Scientist: The target is a Cupin 2 conserved barrel domain-containing protein from Roseobacteraceae: MALNLIELLTAPDGQPFLDSSDVEFRSSNNDLMGKMARMSEPTSCRHMVFIELPAGFQSTTRVPDCDQIAVVLSGRLRIVATEGAVRSVQAGEVFRLPRAETSSHTLEVVGQETVTIMVVQA

The starting binder is an antibody Fv: VH: QVQLVQSGAEVKKPGASVKVSCKVSGYNLDIYSVHWVRQAPGKGLEWMGGFSHSDDEIIYAQKFQGRVTMTEDTSTDTAYMELSSLRSEDTAVYYCATLELFLFFPIGFDPWGQGTLVTVSS VL: QSVVTQPPSVSAAPGQKVTISCSGSSSNVRNNPVSWYQQLPGTAPKLLIYDTNQRPSGIPDRFSGSKSGTSATLGITGLQTGDEADYYCGTWDSRRRVWVFGGGTKLTVL

Structure prediction before any mutation:
Amino acid sequence: MALNLIELLTAPDGQPFLDSSDVEFRSSNNDLMGKMARMSEPTSCRHMVFIELPAGFQSTTRVPDCDQIAVVLSGRLRIVATEGAVRSVQAGEVFRLPRAETSSHTLEVVGQETVTIMVVQA
Amino acid sequence: QVQLVQSGAEVKKPGASVKVSCKVSGYNLDIYSVHWVRQAPGKGLEWMGGFSHSDDEIIYAQKFQGRVTMTEDTSTDTAYMELSSLRSEDTAVYYCATLELFLFFPIGFDPWGQGTLVTVSS
Amino acid sequence: QSVVTQPPSVSAAPGQKVTISCSGSSSNVRNNPVSWYQQLPGTAPKLLIYDTNQRPSGIPDRFSGSKSGTSATLGITGLQTGDEADYYCGTWDSRRRVWVFGGGTKLTVL
């Protein structure tokens, strides 16, 4: 079962787009119970925050000043990149907004429920 | 409610140093959000420095680099700004203010301290 | 010479509308939240608008903020004599990795 990572990426022509890929897991020899655990490459991070976004929330357009990785814990969020590139992100899904001038985006709450997210600054 | 209370007015001679304190009350873990802003008589607001969310360290405006030191004492929830080699043009009201972050973006300063007048005269 | 510029002054009659501009660049006004501050004579600055277009509790809705490209705008409707103050915009500059304030705008209510 693959974990999907949604990313705001830059095409070779410089245009931003939203795409998704599977997180790569590798086997580990650190299984103390004789079963092989699997893990991704470690990612350094500095800070994390939990955020509640109310129904109707819409951020202003912004570009991250650092890499951000976020997990939607409840509710549904929409990432809107330039030129109408849009991706809905639901509870349990993970998205990444890299530090790049092409990472211009807004975040919107979908529906009438509060969205809770964990945001990690990498 | 977060409240910022600054030390009292000071009169200094050219070449001296001044150390202004800013006591944070309310939520005591937010001392690292304190920045310093000064305003010379009849002039605009001039940012001096504070903790950078993108660099994860205290940064200073280039104009003050080498003359200013900003420190925090978490045991007393007090931030300090020390400016050395004072000149007459350093006469100003010095403010501490809390920079709020949302999704790791700096969204504005609130609250502000009451200000500390530093007068540099011979 | 300010990284972010504002008109030095604006004026209008009571009851009228005024706008104050905050002109910057992609590394500041376009890519980062803009905030606005009111400074009444002899007082500390007071947050008026945060995150480009949000009002703190206690700020009346006749104050508004917006942004288009590299320019942000503070709007004030229903001007009152008590609105006579200096107004500053501020934002983060990602290229310089510093906070910047505009030079300030003196609002006169005539």
């Amino acid at each position: 079962m693959a974990l999907n990572l949604i990313e705001l990426l830059t095409a070779p022509d410089g245009q931003p787009f939203l795409d998704s890929s599977d997180v790569e897991f590798r086997s580990s020899n650190n299984d103390l119970m004789g079963k092989m655990a699997r893990m991704s490459e470690p990612t350094s991070c500095r800070h994390m925050v939990f955020i509640e976004l109310p129904a109707g929330f819409q951020s202003t357009t912004r570009v991250p000043d650092c890499d951000q990785i976020a997990v939607v814990l409840s509710g549904r969020l929409r990432i809107v990149a330039t030129e109408g590139a849009v991706r809905s992100v639901q509870a349990g899904e993970v998205f990444r907004l890299p530090r790049a001038e092409t990472s211009s985006h807004t975040l919107e709450v979908v529906g009438q429920e509060t969205v809770t997210i964990m945001v990690v600054q990498a | 409610q977060v409240q910022l209370v600054q030390s009292g007015a000071e009169v200094k001679k050219p070449g001296a140093s001044v150390k202004v304190s800013c006591k944070v009350s309310g939520y005591n873990l937010d001392i690292y959000s304190v920045h310093w802003v000064r305003q010379a008589p009849g002039k605009g607001l001039e940012w001096m420095g504070g903790f950078s969310h993108s660099d994860d360290e205290i940064i200073y405006a280039q104009k003050f680099q080498g003359r200013v030191t900003m420190t925090e004492d978490t045991s007393t929830d007090t931030a300090y700004m020390e400016l050395s080699s004072l000149r007459s043009e350093d006469t100003a009201v010095y403010y501490c203010a809390t920079l709020e972050l949302f999704l790791f973006f700096p969204i504005g300063f609130d609250p502000w301290g009451q200000g500390t007048l530093v007068t540099v005269s011979s | 010479q300010s990284v972010v510029t504002q008109p030095p002054s604006v004026s209008a009659a009571p009851g009228q509308k005024v706008t104050i501009s905050c002109s910057g660049s992609s590394s500041n006004v376009r890519n980062n939240p803009v905030s606005w501050y009111q400074q009444l004579p002899g007082t500390a600055p007071k947050l008026l608008i945060y995150d480009t277009n949000q009002r703190p509790s206690g700020i009346p809705d006749r104050f508004s903020g917006s942004k288009s490209g590299t320019s942000a705008t503070l709007g004030i409707t229903g001007l009152q004599t008590g609105d006579e103050a200096d107004y500053y915009c501020g934002t983060w500059d990602s290229r310089r990795r510093v906070w910047v304030f505009g030079g300030g705008t003196k609002l006169t209510v005539l």

Where do they meet?

Colleague: Along the target's strands and neighbouring loops. H: and L: mark the binder's heavy and light chains, target residues have no prefix, and numbering is sequential along each chain. In CDR-H3, H:Phe102, H:Leu103 and H:Phe104 cover strand residues including Val49, Ile51 and Val119. H:Phe105 lies against the loop from Arg62 to Pro64. Nearby, L:Asp51 pairs with Arg62, while CDR-H2 and CDR-L3 hydrogen-bond to Asp65. All structures and outcomes here are computed, not measured.

Scientist: What does L:p.Trp92Arg do in CDR-L3?

Colleague: It outperforms the starting design in silico and becomes the running best, on which the next variant is built. Tryptophan hydrogen-bonds to Asp65, whereas arginine rests against it and forms a salt bridge. A positive partner probably suits this carboxylate better than a neutral donor.

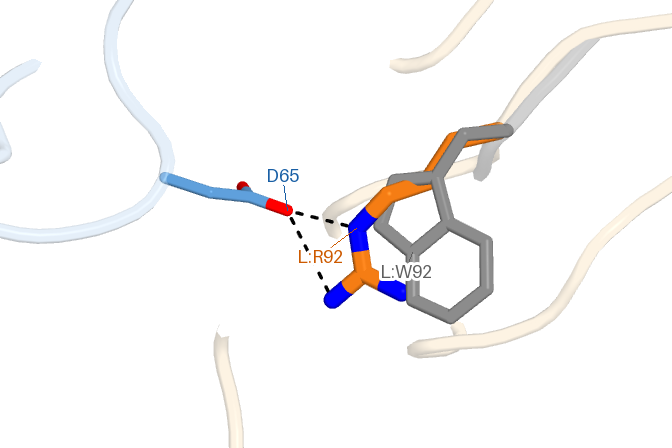
L:p.Trp92Arg beside Asp65, with the old side chain gray, the new one orange and target residues blue. Dashes in these pictures mark polar contacts in a single prediction; the text goes by what most predictions agree on, which may be fewer bonds.

Scientist: What about H:p.Ser54Thr in CDR-H2 with L:p.Pro33Ala in CDR-L1?

Colleague: That variant underperforms badly in silico and is dropped. H:Ser54 hydrogen-bonds to Asp65 and, through its backbone, Arg46, while L:Pro33 only grazes Arg62. Threonine's branch might crowd the site, or alanine might loosen the loop, but the variant cannot be placed reliably, and neither mutation is isolated.

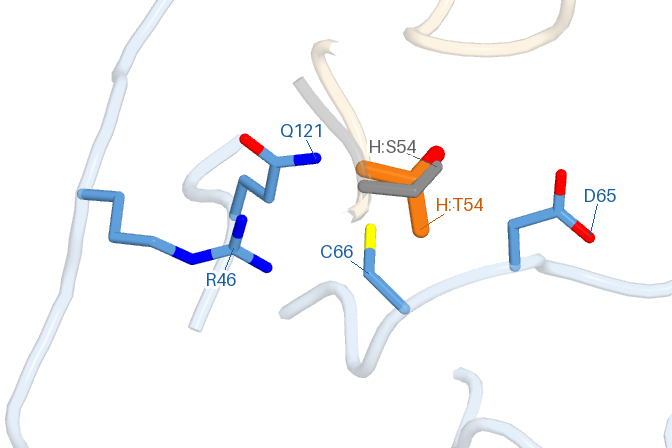
H:p.Ser54Thr with Arg46, Asp65, Cys66 and Gln121.

Scientist: And H:p.Leu99Arg in CDR-H3?

Colleague: In silico it falls far below the running best, so leucine stays. H:Leu99 has no consistent target contact, and the variant's binding geometry is uncertain, so contacts do not explain this. Perhaps the leucine supports the loop's shape.

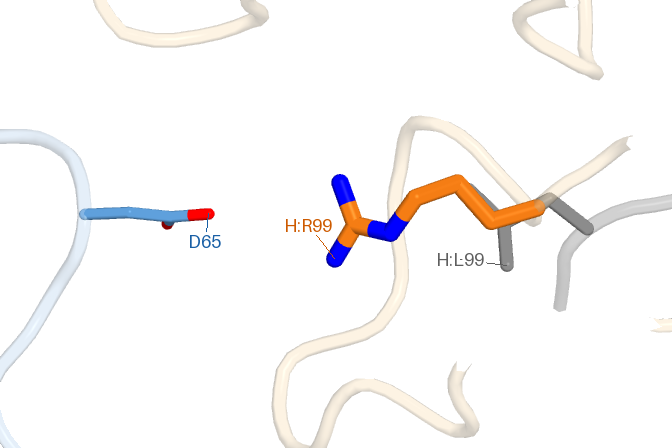
H:p.Leu99Arg shown with Asp65.

Scientist: What happens when H:p.Phe104Leu is combined with L:p.Trp92Arg's position changing again, as L:p.Arg92Lys?

Colleague: The pair heavily underperforms the running best in silico, and neither is kept. H:Phe104 spreads across His47, Met48, Val49 and the stretch from Val119 to Gln121, a surface that the smaller leucine may not cover. Lysine keeps the positive charge but lacks arginine's flat, forked group for engaging Asp65. Either mutation could be responsible, and the new contacts cannot be modelled with confidence.

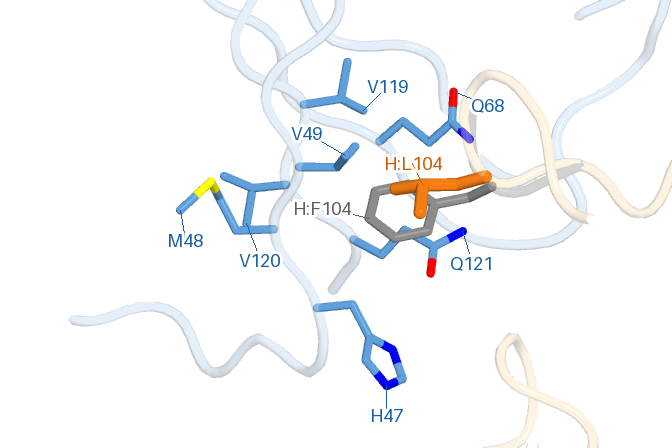
H:p.Phe104Leu among His47, Met48, Val49, Val119 and Gln121.

Scientist: How does L:p.Asp51Leu in CDR-L2 fare?

Colleague: It underperforms by a wide margin in silico, leaving no dependable model of the complex. Leucine is roughly aspartate's shape but cannot keep its salt bridge to Arg62, which suggests that the charge matters. Aspartate is retained.

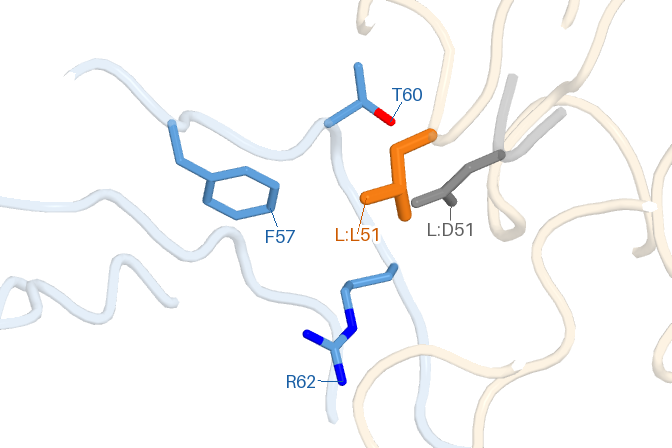
L:p.Asp51Leu near Phe57, Thr60 and Arg62.

Scientist: What about two CDR-H3 mutations together, H:p.Leu103Phe and H:p.Phe105Leu?

Colleague: This variant outperforms the running best in silico, and both mutations carry forward. H:Leu103 touches Ile51 and makes a backbone hydrogen bond to Gln68. Phenylalanine loses that bond but reaches Leu107, Ile117 and Val119 as well as Ile51, so its ring probably fills this hydrophobic patch more completely. H:Leu105 keeps Arg62 and Pro64 as neighbours and exchanges Val63 for Asp65.

Elsewhere, H:Phe104 picks up Cys66, and H:His53 and H:Ser54 gain hydrogen bonds to Gln121 and the Asp65 backbone respectively, while L:Asn31 loses one to Glu101. The gain belongs to the pair, since neither mutation appears alone.

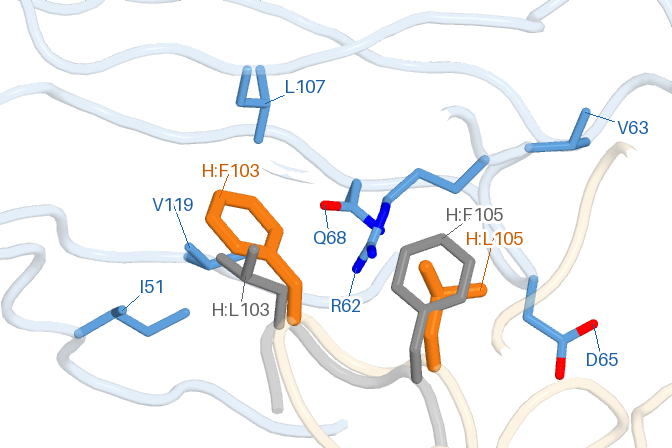
H:p.Leu103Phe and H:p.Phe105Leu with Ile51, Arg62, Asp65, Gln68, Leu107 and Val119.

Scientist: And H:p.Phe103Leu with L:p.Arg30Lys in CDR-L1?

Colleague: It underperforms in silico, so the running best stands. Leucine recovers the backbone bond to Gln68 but gives up Leu107, Ile117 and Val119. H:Phe102 also loses Leu53, and H:Phe104 loses Cys66. Arginine and lysine at L:30 both merely brush Thr61. Reduced hydrophobic packing is therefore the likelier cause, though the light-chain mutation cannot be excluded.

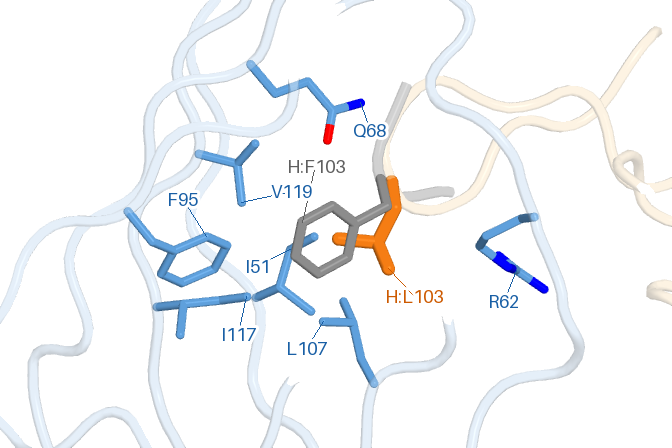
H:p.Phe103Leu with Ile51, Gln68, Leu107, Ile117 and Val119.

Scientist: What does H:p.Leu105Arg do?

Colleague: In silico it underperforms severely and is discarded. Leucine lies against Arg62, Pro64 and Asp65. Arginine could in principle pair with Asp65, but it also brings a long, positive side chain toward Arg62. Repulsion or crowding is plausible, although there is no trustworthy structure to check.

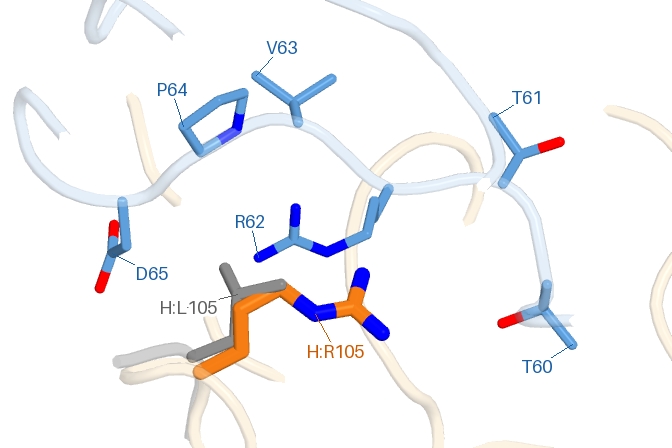
H:p.Leu105Arg along the target loop from Thr60 to Asp65.

Scientist: How about H:p.Asp55Asn in CDR-H2 with H:p.Leu105Pro?

Colleague: The running best far outperforms this variant in silico and stays unchanged. Asparagine removes the charge behind H:Asp55's salt bridge to Arg99. Proline offers less side chain to the loop around Pro64 and restricts the CDR-H3 backbone. Either could hurt, and the predicted complex is too uncertain to separate them.

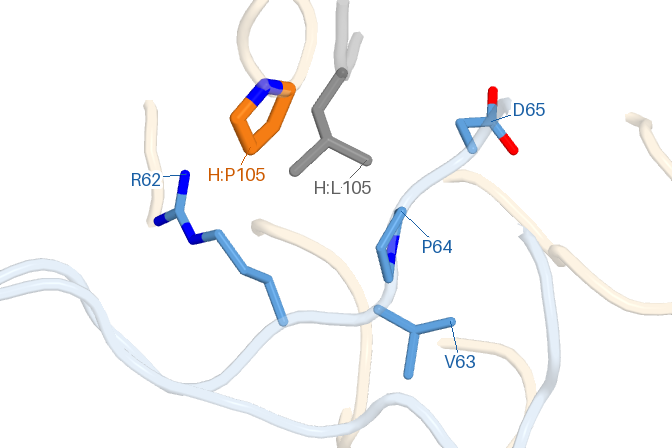
H:p.Leu105Pro laid onto the earlier design's pose, with Arg62, Val63, Pro64 and Asp65.

Scientist: What about H:p.Phe104Leu with L:p.Arg92Ala?

Colleague: It greatly underperforms in silico and is set aside, with no reliable placement on the target. Alanine cannot form the salt bridge to Asp65, and leucine removes the ring that covers Val49, Cys66 and Val119. Both variants containing H:Leu104 fare very poorly, which casts suspicion on it, but both also remove L:Arg92.

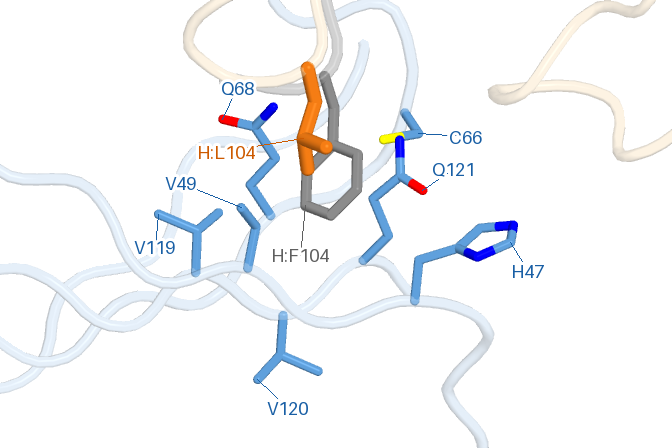
H:p.Phe104Leu with His47, Val49, Cys66, Val119 and Gln121.

Scientist: And L:p.Pro33Tyr?

Colleague: Tyrosine underperforms sharply in silico, so proline remains. Its faint contact with Arg62 hardly explains the loss, and the variant's own contacts are unresolved. Since the variant carrying the small alanine also does badly, proline may be holding CDR-L1 in shape.

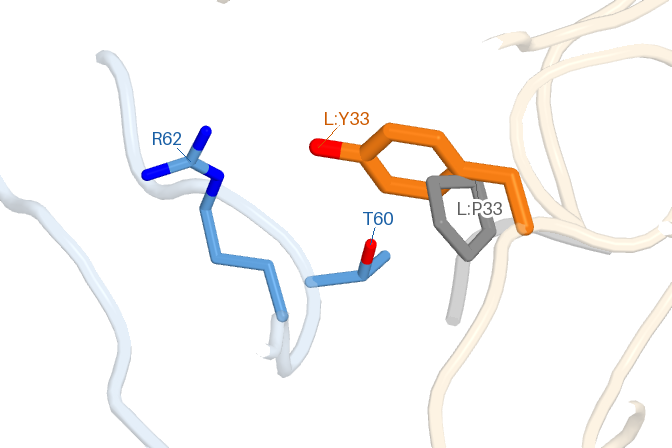
L:p.Pro33Tyr near Thr60 and Arg62.

Scientist: How does L:p.Asn31Tyr fare in the same loop?

Colleague: It roughly matches the running best in silico and is not adopted. Both residues touch Val63 and form a backbone-to-backbone hydrogen bond with it, which probably explains the tolerance. Tyrosine adds contact with Thr61 and Ser104, but H:Leu105 loses Pro64.

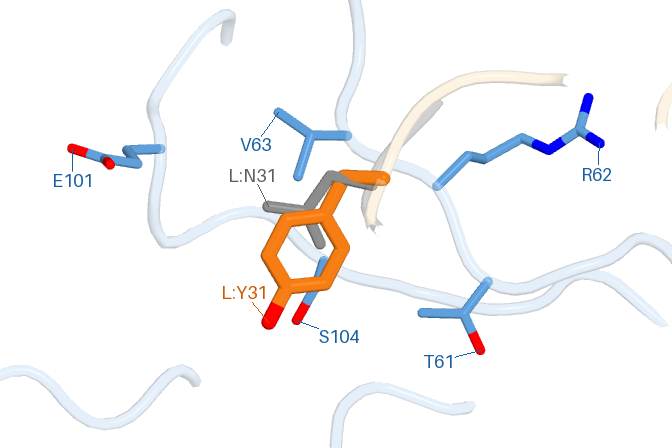
L:p.Asn31Tyr with Thr61, Val63, Glu101 and Ser104.

Scientist: What does H:p.Asp55Glu do?

Colleague: The variant is about level in silico, so aspartate stays. Glutamate preserves the salt bridge to Arg99, while H:Ser54 loses its bond to the Asp65 backbone. The flexible arginine apparently accepts either length of acid.

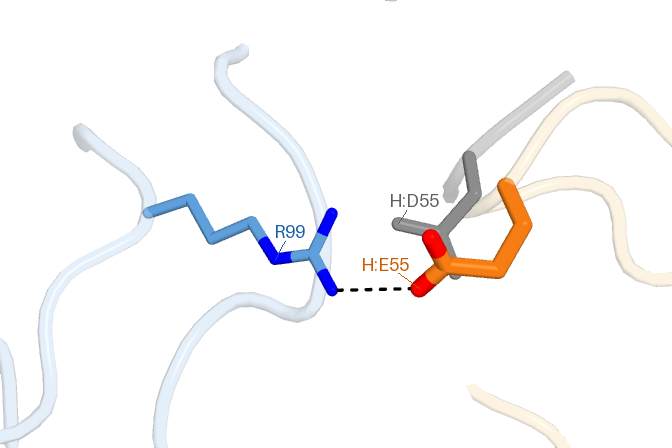
H:p.Asp55Glu beside Arg99.

Scientist: And H:p.Ser54Asn?

Colleague: Asparagine outperforms serine in silico, giving a new running best. It keeps hydrogen bonds to Arg46 and Asp65, adds one to Gln121 and touches Cys66, while serine's bonds to Arg99 and the Asp65 backbone disappear. The longer amide probably reaches more of this polar edge, without threonine's branch next to the backbone.

The surroundings shift too. H:Asp56 gains a salt bridge to Arg46, L:Asn31 bonds to Ser104 and L:Arg95 meets Glu101, though H:His53 loses its bond to Gln121.

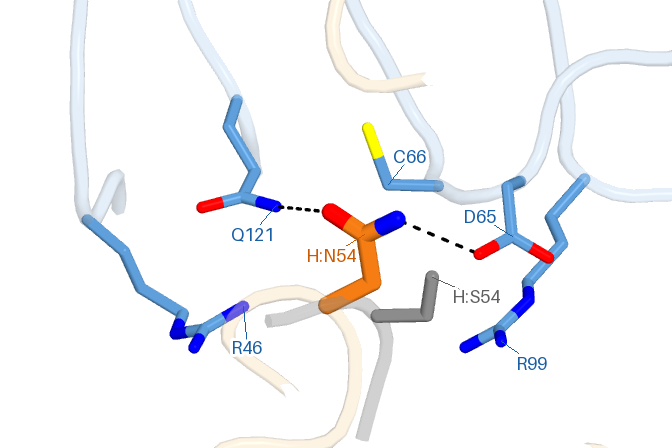
H:p.Ser54Asn with Arg46, Asp65, Cys66, Arg99 and Gln121.

Scientist: What about L:p.Asn32Leu in CDR-L1 with L:p.Ser94Ile in CDR-L3?

Colleague: Together they outperform the running best in silico, and both are kept. The old polar side chains only skim the target around Val63. L:Leu32 now settles against Val63, while L:Ile94 lies against Asp65, Arg99 and Glu101 and bonds to Arg99 through its backbone. Larger aliphatic groups probably fill spare room, since even charged residues offer carbon surfaces. H:Phe104 gains Gln68 as H:Phe103 loses it, and H:Asp55's salt bridge to Arg99 disappears. Neither mutation can be credited alone.

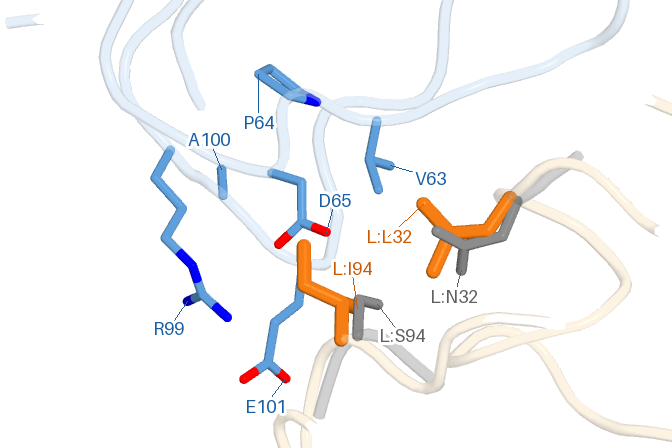
L:p.Ser94Ile and L:p.Asn32Leu with Val63, Asp65, Arg99 and Glu101.

Scientist: Which design is best overall?

Colleague: That last variant, which far outperforms the start in silico and has a confidently predicted interface. It carries H:p.Ser54Asn, H:p.Leu103Phe, H:p.Phe105Leu, L:p.Asn32Leu, L:p.Trp92Arg and L:p.Ser94Ile.

Its sequence is: VH: QVQLVQSGAEVKKPGASVKVSCKVSGYNLDIYSVHWVRQAPGKGLEWMGGFSHNDDEIIYAQKFQGRVTMTEDTSTDTAYMELSSLRSEDTAVYYCATLELFFFLPIGFDPWGQGTLVTVSS VL: QSVVTQPPSVSAAPGQKVTISCSGSSSNVRNLPVSWYQQLPGTAPKLLIYDTNQRPSGIPDRFSGSKSGTSATLGITGLQTGDEADYYCGTRDIRRRVWVFGGGTKLTVL

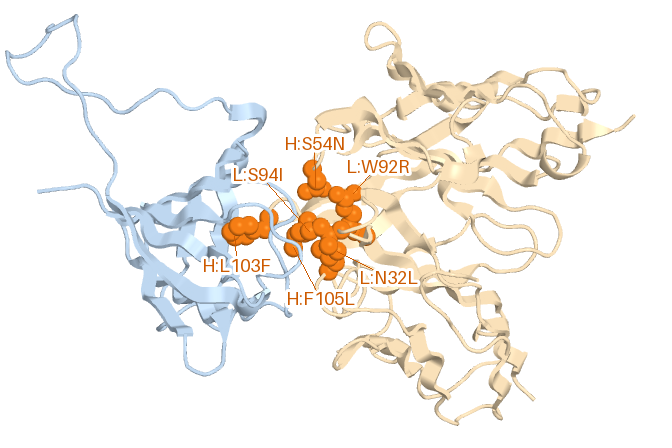
The final complex, with the target pale blue, the binder pale orange and side chains that differ from the start as orange spheres.

Scientist: So what does this target want from a binder?

Colleague: The predictions favor a hydrophobic CDR-H3, with phenylalanines at H:102, H:103 and H:104 covering the strands around Val49, Ile51 and Val119, and leucine at H:105 against the loop. Around that core they favor complementary charges: L:Asp51 for Arg62, L:Arg92 for Asp65 and, in the final model, H:Asp56 for Arg46 and L:Arg95 for Glu101. Asparagine suits H:54 beside Asp65, and aliphatic residues at L:32 and L:94 are favored as a pair. L:31 tolerates tyrosine, and H:55 takes either acid.

The predictions disfavor arginine at H:99 or H:105, a hydrophobic replacement for L:Asp51, and losing L:Pro33 despite its slight contact. Shrinking H:Phe103 or H:Phe104, or putting proline at H:105, also looks risky, although that evidence comes only from paired mutations.